Scientist: The target is UDP-N-acetylglucosamine kinase: MNKIYFISGVNGVGKTSIMPHLKVVLPVRKFEIHDFDERGVPGNADGRWRISETKYWVEEGIKLAQENKSLIICGFVKPADFQELLSNKDIKIVLIFLDARPEVIRQRLTGRYSKDGYFNESQTVIGKPITVFIDGNIYISGQMKRVFEDLNSPIIDTSDLTPEEVAKKVIEFI

The starting design is an 82-residue minibinder: MVKTIDEQARPLLERLERIAEEYPEAREEAERAMRRVRLGARLPRDLAEFPSFDVAESVARFKKLFGGVIAEVAAEGKRRRR

The predicted pose of the binder on its target:
């Protein structure tokens, strides 16, 4: 049965770094693998954009199912972003959550934004200290983990795994 | 239709590429700035995951910041030209 898979998580958990590894293993005749953000993030993106983009990808997955293909989307989504689509019995949506320990998220994001010269630029672009943004990712990840657990979605702890190892665990649920 | 963050970063990268072509003496600085523009554009996209951040304000700050960086690279190319 063809399904629509969303592999979600906050910044720092490896949502897109697993994509090349999934593409190596999964047959192209049966799967399409896309980055949630690949159509572009609008310069005024907000929660309404995320709901609308989630709907777009679900509709694409429905079209692909008619062609005997499953869709895999890597990117940030919450169960609430699906609205009524998640409860529709005719649509086979599988949610998978990529998790990491708070100190690992902090370490990965600090490394991303703390290079010489770039750290000050990052705070200028944010308009706040970078630590506010990093703490936000840690907080949201904890909240999302509980929401995904309440839905009995798979939770994959990426803290000590390479992107290839994460992809292998993701495949166990496909 | 609202321009994407990457569409808003593209003119900055194109300006830097033209500077590198016009001022070969500043090519390394222009290429370094292009890498910084690409990294800098990542942040508003990352902020889009949080409702408490204003992505449009972040993009505006990004463009203003790198507009200044581009002007400095161009000025360096002119100085090195003779």
């Amino acid at each position: 049965m063809n399904k629509i898979y969303f592999i979600s998580g906050v910044n720092g958990v490896g949502k897109t770094s697993i994509m090349p590894h999934l593409k190596v293993v999964l047959p192209v005749r049966k799967f399409e693998i896309h980055d949630f953000d690949e159509r572009g993030v609008p310069g005024n993106a907000d929660g309404r954009w995320r709901i609308s983009e989630t709907k777009y990808w679900v509709e694409e997955g429905i079209k692909l199912a008619q062609e005997n293909k499953s869709l895999i989307i890597c990117g940030f989504v919450k169960p609430a972003d699906f609205q009524e689509l998640l409860s529709n019995k005719d649509i086979k949506i599988v949610l998978i959550f990529l998790d990491a320990r708070p100190e690992v998220i902090r370490q990965r994001l600090t490394g991303r934004y703390s290079k010489d010269g770039y750290f000050n630029e990052s705070q200028t672009v944010i308009g706040k200290p970078i630590t506010v943004f990093i703490d936000g990712n840690i907080y949201i990840s904890g909240q999302m983990k509980r929401v995904f657990e309440d839905l009995n979605s798979p939770i994959i702890d990426t803290s000590d795994l390479t992107p290839e190892e994460v992809a292998k665990k993701v495949i166990e649920f496909i | 239709m609202v321009k994407t963050i990457d569409e808003q970063a593209r003119p900055l990268l194109e300006r830097l590429e033209r500077i590198a072509e016009e001022y070969p003496e500043a090519r390394e600085e222009a290429e370094r700035a292009m890498r910084r523009v690409r990294l800098g554009a990542r942040l508003p996209r990352d902020l889009a995951e949080f409702p408490s951040f204003d992505v449009a304000e972040s993009v505006a700050r990004f463009k203003k910041l790198f507009g200044g960086v581009i002007a400095e690279v161009a000025a360096e190319g002119k100085r090195r030209r003779r």

Where does it sit?

Colleague: The binder's second helix and the following loop lie against the target's Asn11, Lys15, Arg112, Tyr113 and Phe133. Its N-terminus follows the target's Gly40 to Asn44 loop, and its third helix meets the target's Glu121 to Gly127. All structures and binding outcomes here are computer predictions, with nothing measured.

Scientist: The first trial makes two changes to the binder, p.Glu49Val and p.Arg61Trp. Glu49, in helix 2, hydrogen-bonds to target Asn11, forms a salt bridge with Lys15 and touches Phe76. Arg61, in helix 3, lies along target Thr124 to Gly127, bonding to the Ile126 backbone. What happens?

Colleague: The pair is predicted to impair binding greatly, leaving no reliable pose. Both changes replace charged, hydrogen-bonding groups with hydrophobic ones, so either could be responsible.

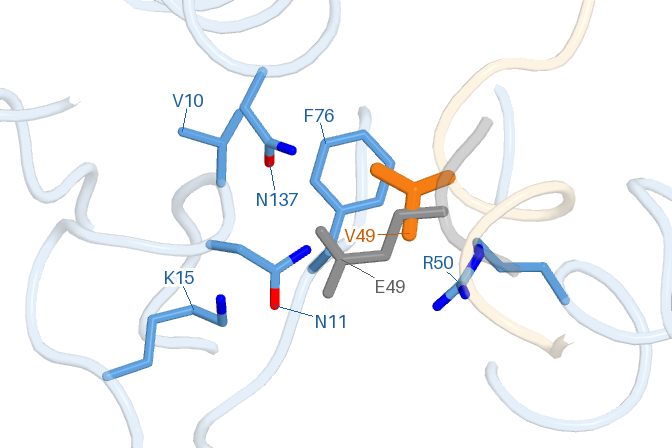
p.Glu49Val near target Asn11, Lys15 and Phe76, with the old side chain gray, the new one orange and target residues blue. The close-ups each come from a single predicted structure, whose polar contacts are dashed; the text goes by what most predictions agree on, which may be fewer bonds.

Scientist: And p.Phe50Met? This loop residue rests on target Phe133, Asn137 and Ile140.

Colleague: It is predicted to improve binding and becomes the working design. Methionine keeps those partners and adds target Gly136, perhaps because a flexible chain fits this helix surface better than a rigid ring. Binder Glu49 also ends up near target Asp37.

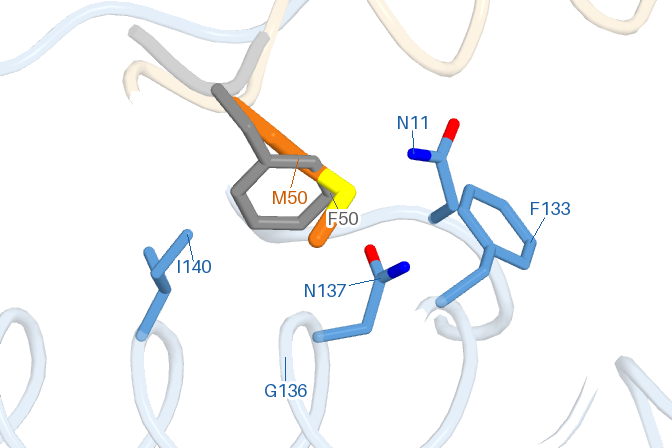
p.Phe50Met with target Phe133, Gly136, Asn137 and Ile140.

Scientist: What about p.Glu49Gln, with the glutamate now close to both target Lys15 and Asp37?

Colleague: Predicted binding is essentially unchanged, so Glu49 stays. Glutamine keeps the contacts with target Asn11 and Phe76. Losing the attraction to Lys15 may be offset by losing the repulsion from Asp37.

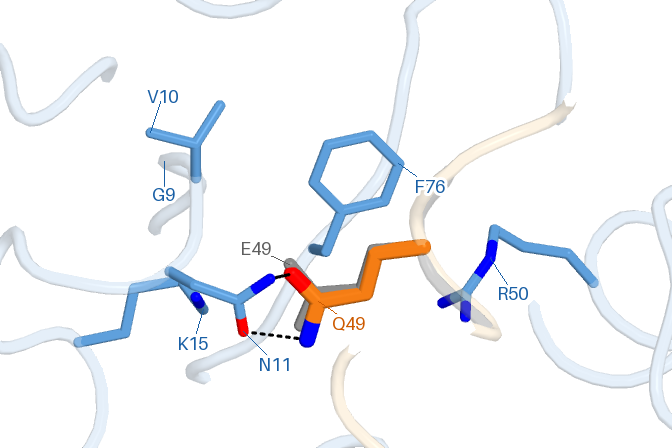
p.Glu49Gln with target Asn11, Lys15 and Phe76.

Scientist: Next come p.Arg32Lys and p.Asp46Glu, both in helix 2. Arg32 has no lasting target contact. Asp46 pairs with target Arg112, hydrogen-bonds to Tyr113 and, through its backbone, Asn11, and touches Phe133.

Colleague: Together they are predicted to improve binding, and both join Met50 in the working design. Glu46 gives up the backbone bond, keeps the other contacts and also packs against target Tyr113. Binder Arg61 gains bonds to the target's Thr124 and Val125 backbone. Glutamate's longer reach is a plausible cause, since Lys32 makes no steady contact, but neither change is tried alone.

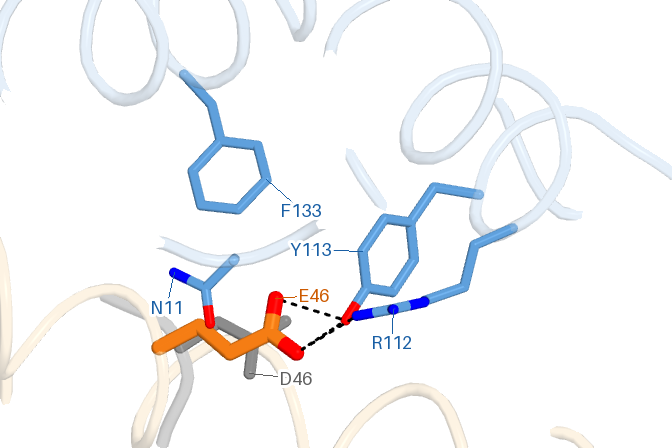
p.Asp46Glu with target Asn11, Arg112, Tyr113 and Phe133.

Scientist: How do p.Thr4Val and p.Phe53Gln fare? Thr4, near the N-terminus, touches target Gly40 and Val41. Phe53, in the loop, packs against target Ile126, Lys128 and Phe133.

Colleague: They are predicted to impair binding severely. Val4 keeps its partners, but Gln53 has only a hydrogen bond to target Lys128, and binder Leu43 loses target Phe133. A disrupted hydrophobic cluster seems the likelier explanation.

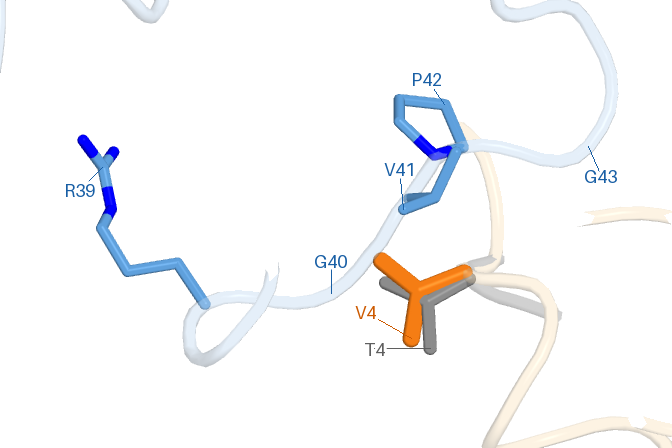
p.Thr4Val with target Gly40 and Val41.

Scientist: Then p.Glu46Pro with p.Ala48Gly? Glu46 holds target Arg112 and Tyr113, and Ala48's backbone bonds to target Arg50.

Colleague: These are predicted to impair binding sharply, and no dependable pose emerges. Proline cannot make the salt bridge, and both proline and glycine tend to destabilize helices.

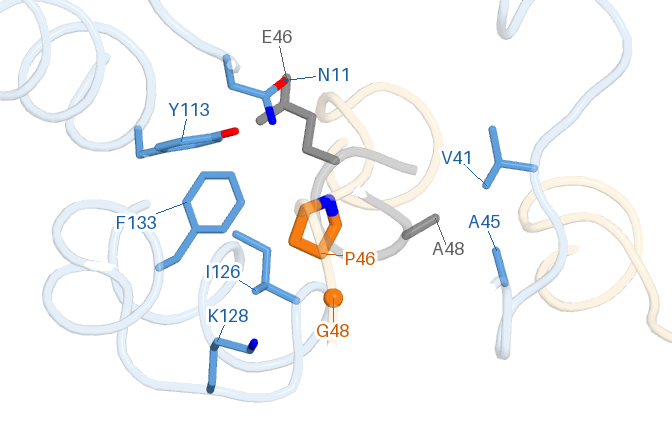
p.Glu46Pro and p.Ala48Gly with target Asn11, Tyr113 and Phe133.

Scientist: Now p.Glu49Gln returns, with Lys32 and Glu46 in place. Glu49 still contacts target Asn11, Lys15 and Phe76, near Asp37.

Colleague: Again predicted binding holds level, and the change is not kept. Glutamine retains target Asn11 and Phe76, suggesting the charge is dispensable.

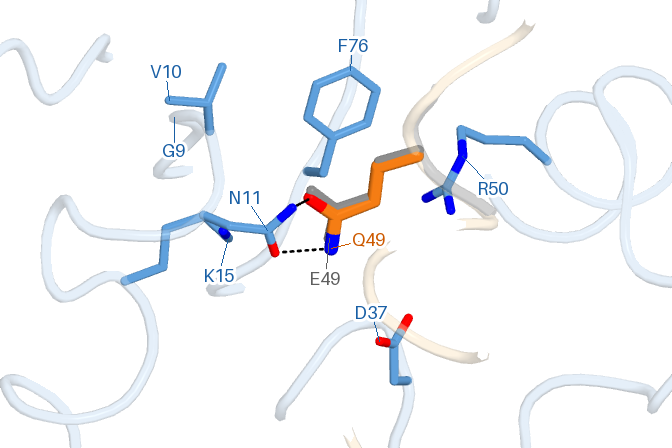
p.Glu49Gln with target Asn11, Lys15, Asp37 and Phe76.

Scientist: What of p.Ile5Val and p.Phe53Tyr? Ile5, in helix 1, packs on target Val41 and bonds to it backbone to backbone. Phe53 sits against target Ile126, Lys128 and Phe133.

Colleague: The combination is predicted to impair binding greatly. Val5 keeps its contacts, but the pose shifts and Tyr53 lies against target Ala80 instead. The added hydroxyl may not suit the original hydrophobic site, though Val5 could contribute.

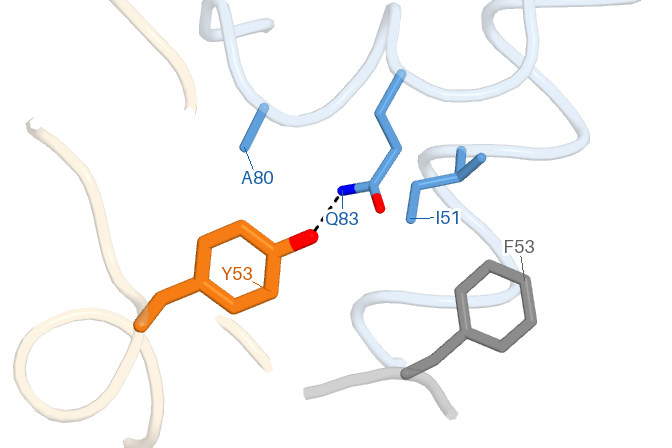
p.Phe53Tyr with target Ile51, Ala80 and Gln83, the old binder overlaid on the new pose.

Scientist: And p.Leu39Met with p.Val69Ile? Leu39, in helix 2, packs against target Arg112, Tyr113 and Tyr118. Val69, in helix 3, just grazes target Glu121.

Colleague: They are predicted to impair binding. Ile69 still only grazes its partner, while Met39 keeps just target Tyr118. Leucine's branched shape probably fills this spot better.

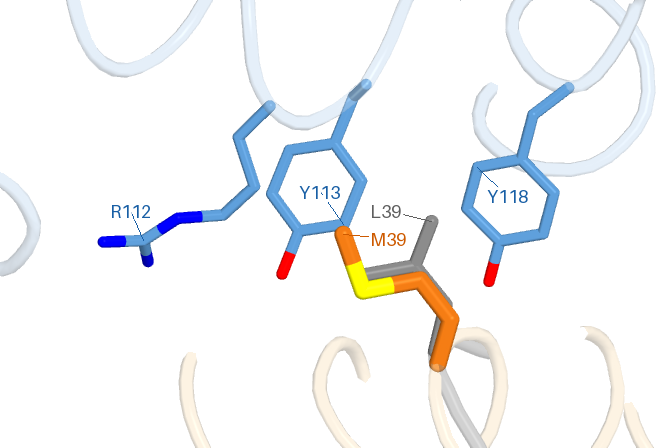
p.Leu39Met with target Arg112, Tyr113 and Tyr118.

Scientist: The next trial pairs p.Leu43Thr with p.Phe53Tyr. Leu43, in helix 2, nestles among target Tyr113, Ser122, Val125, Ile126 and Phe133, sharing the last two with Phe53.

Colleague: That is predicted to impair binding heavily, without a trustworthy pose. Both changes put hydroxyls into the same hydrophobic cluster, and threonine is smaller than leucine, so either may spoil the packing.

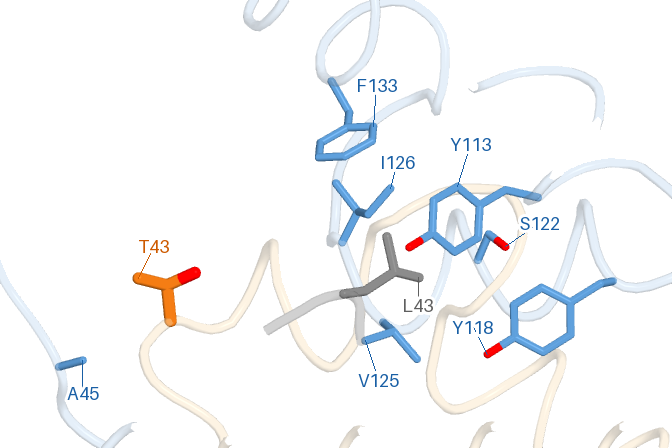
p.Leu43Thr overlaid on the working design's pose, with target Tyr113, Val125, Ile126 and Phe133.

Scientist: What about p.Ala48Ile and p.Arg61Met? Ala48's backbone bonds to target Arg50, and Arg61 bonds to the backbone of target Thr124, Val125 and Ile126.

Colleague: The pair is predicted to impair binding severely, and the binder's placement becomes uncertain. Methionine cannot donate arginine's hydrogen bonds, and isoleucine may crowd position 48. Their effects cannot be separated.

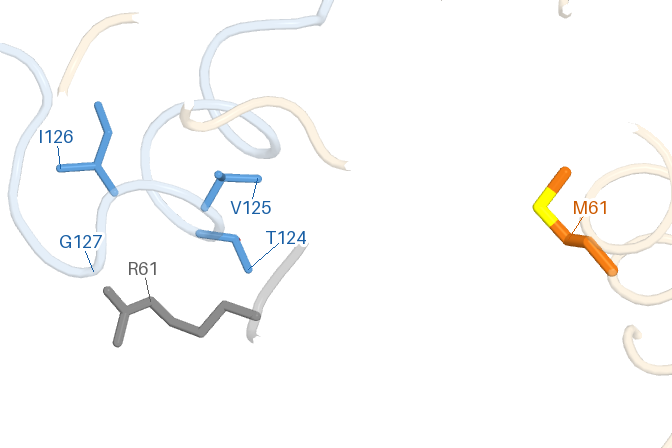
p.Arg61Met overlaid on the working design's pose, with target Thr124 to Gly127.

Scientist: Does p.Arg15Glu matter? Arg15, in helix 1, has no steady target contact.

Colleague: It is predicted to leave binding about the same and is not kept. Glu15 has no steady contact either, which probably explains why reversing the charge does so little.

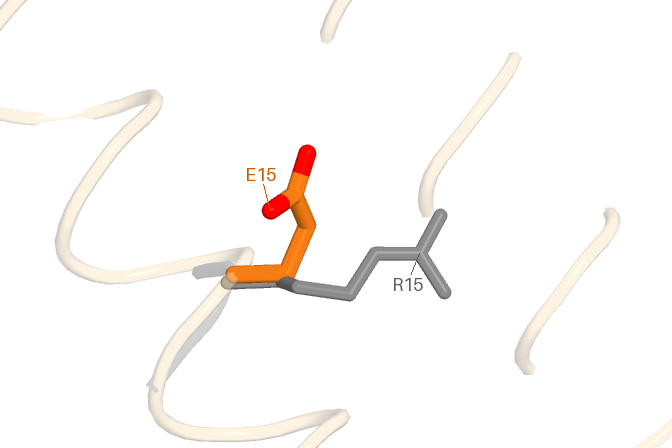
p.Arg15Glu, with no target residue near enough to draw.

Scientist: Next are p.Ala48Gln, at the backbone link to target Arg50, and p.Phe62Asn, in helix 3, where the ring covers target Val125.

Colleague: They are predicted to impair binding greatly, with no clear pose. Asparagine is a poor substitute for a hydrophobic ring. Position 48 may also prefer a small, helix-forming residue, but it is never changed alone.

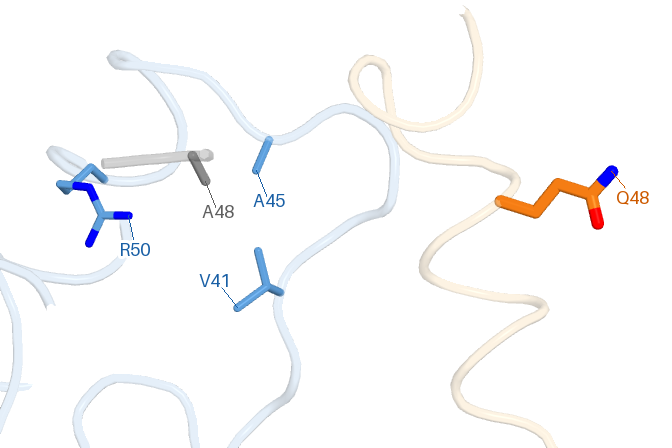
p.Ala48Gln overlaid on the working design's pose, with target Val41, Ala45 and Arg50.

Scientist: And p.Ser58Ile? This helix 3 serine hydrogen-bonds to the backbone of target Val125.

Colleague: By itself it is predicted to impair binding. Isoleucine only brushes Val125, and the binder's Ala48 and Ser52 lose their bonds to target Arg50 and Lys128. A new salt bridge from binder Arg35 to target Asp116 does not compensate. The small hydroxyl side chain seems to help seat the binder.

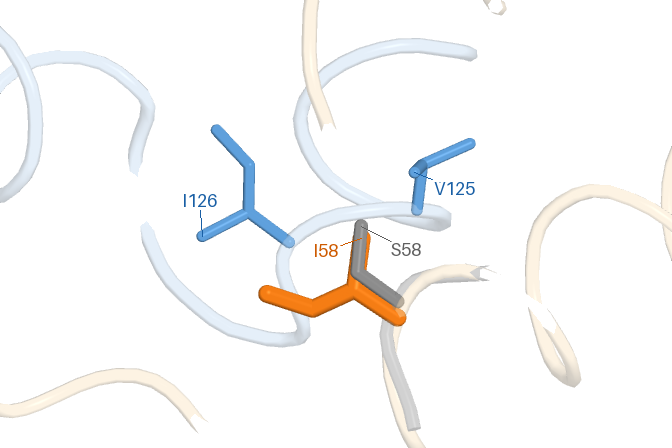
p.Ser58Ile with target Val125 and Ile126.

Scientist: How about p.Gln8Asn with p.Glu49Ile? Gln8, in helix 1, hardly reaches target Gly43. Glu49 bonds to target Asn11 and Lys15.

Colleague: These are predicted to impair binding sharply, and no convincing pose remains. Like valine, isoleucine cannot make the Asn11 hydrogen bond that glutamine preserves. That makes it the likelier cause, without clearing Asn8.

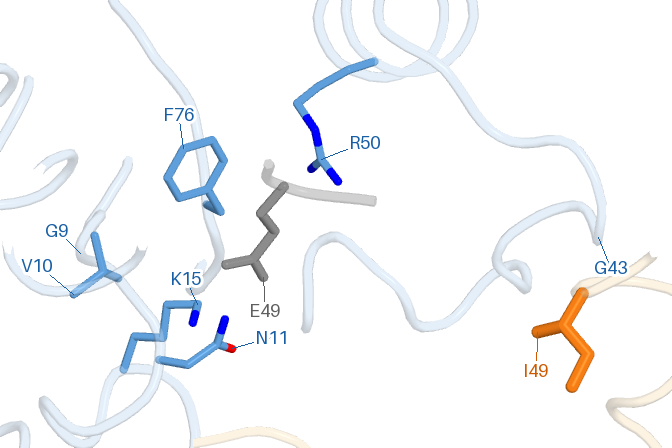
p.Glu49Ile overlaid on the working design's pose, with target Asn11, Lys15 and Phe76.

Scientist: Then p.Leu47Phe and p.Glu49Arg? Leu47, in helix 2, packs on target Ile126 and Phe133, while Glu49 holds target Asn11 and Lys15.

Colleague: Together they are predicted to impair binding heavily. Phe47 loses target Ile126. Arg49 pairs with target Asp37, but loses Asn11 and sits near the positive Lys15 and Arg50. Repulsion and poorer packing may both contribute.

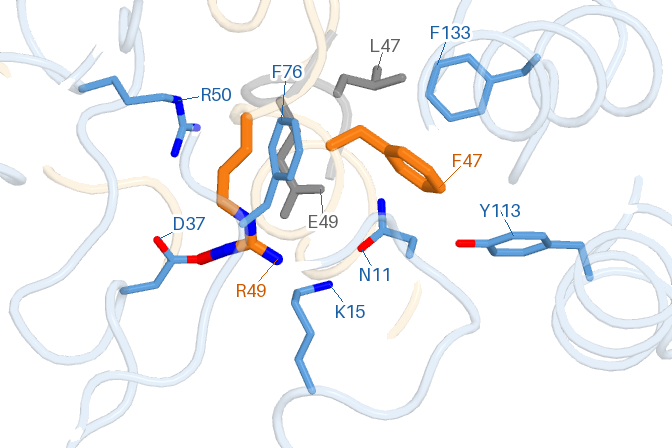
p.Leu47Phe and p.Glu49Arg with target Lys15, Asp37, Arg50 and Phe133.

Scientist: What does p.Gly67Glu do? Gly67, in helix 3, makes no lasting target contact.

Colleague: Predicted binding hardly moves, so glycine stays. Glutamate generally suits helices better, but here it finds no steady partner on the target.

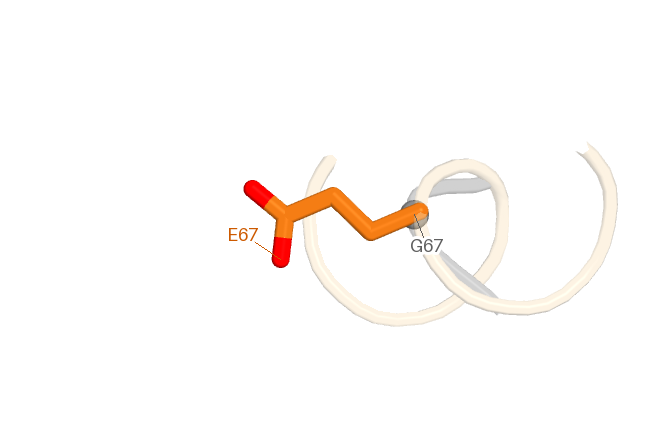
p.Gly67Glu, with no target residue within drawing range.

Scientist: And p.Ile5Ser with p.Arg42Glu? Ile5 packs on and backbone-bonds to target Val41. Arg42, in helix 2, lies against target Arg112 despite their like charges.

Colleague: The pair is predicted to impair binding greatly, leaving the pose unresolved. Glutamate looks complementary to Arg112, so charge alone doesn't explain this. Serine may give up needed packing on Val41, or Arg42's own packing may matter.

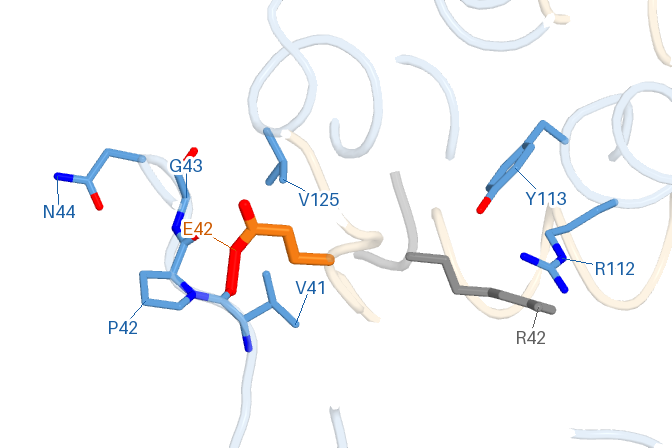
p.Arg42Glu with target Arg112, Tyr113 and Val125.

Scientist: Which design is best overall?

Colleague: The one carrying p.Arg32Lys, p.Asp46Glu and p.Phe50Met, which is predicted to improve binding greatly over the start, with a confidently modelled interface.

Its sequence is: MVKTIDEQARPLLERLERIAEEYPEAREEAEKAMRRVRLGARLPRELAEMPSFDVAESVARFKKLFGGVIAEVAAEGKRRRR

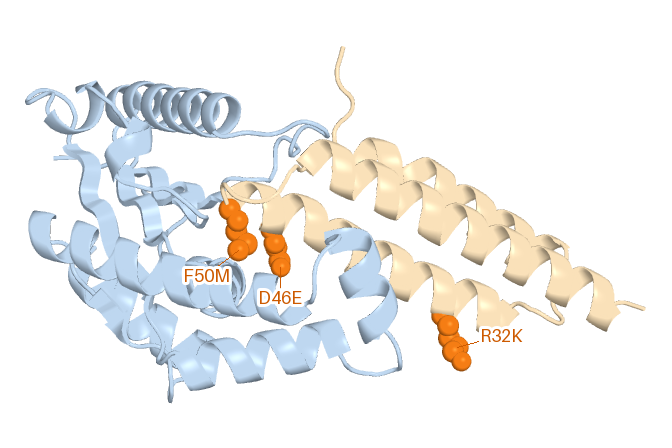
The final complex, with the target pale blue, the binder pale orange and side chains that differ from the start as orange spheres.

Scientist: So what does this target want from a binder?

Colleague: The predictions favor hydrophobic side chains around the target's Val125, Ile126 and Phe133, supplied by binder Leu43, Leu47, Phe53 and Phe62. They favor flexible Met50 beside target Gly136 and Ile140, and branched Leu39 against target Tyr113 and Tyr118.

Among the binder's polar positions, they favor glutamate at 46 for target Arg112 and Tyr113, and glutamate or glutamine at 49 for target Asn11. Ser58 and Arg61 supply hydrogen bonds to the target backbone around Val125, while Ile5 holds target Val41 and Ala48 bonds to target Arg50.

They disfavor polar groups in the hydrophobic cluster, helix breakers at 46 and 48, hydrophobic or positive residues at 49, and hydrophobic replacements at 58 and 61. Of those warnings, only the one at 58 rests on a single change. The rest come from paired changes and are less certain.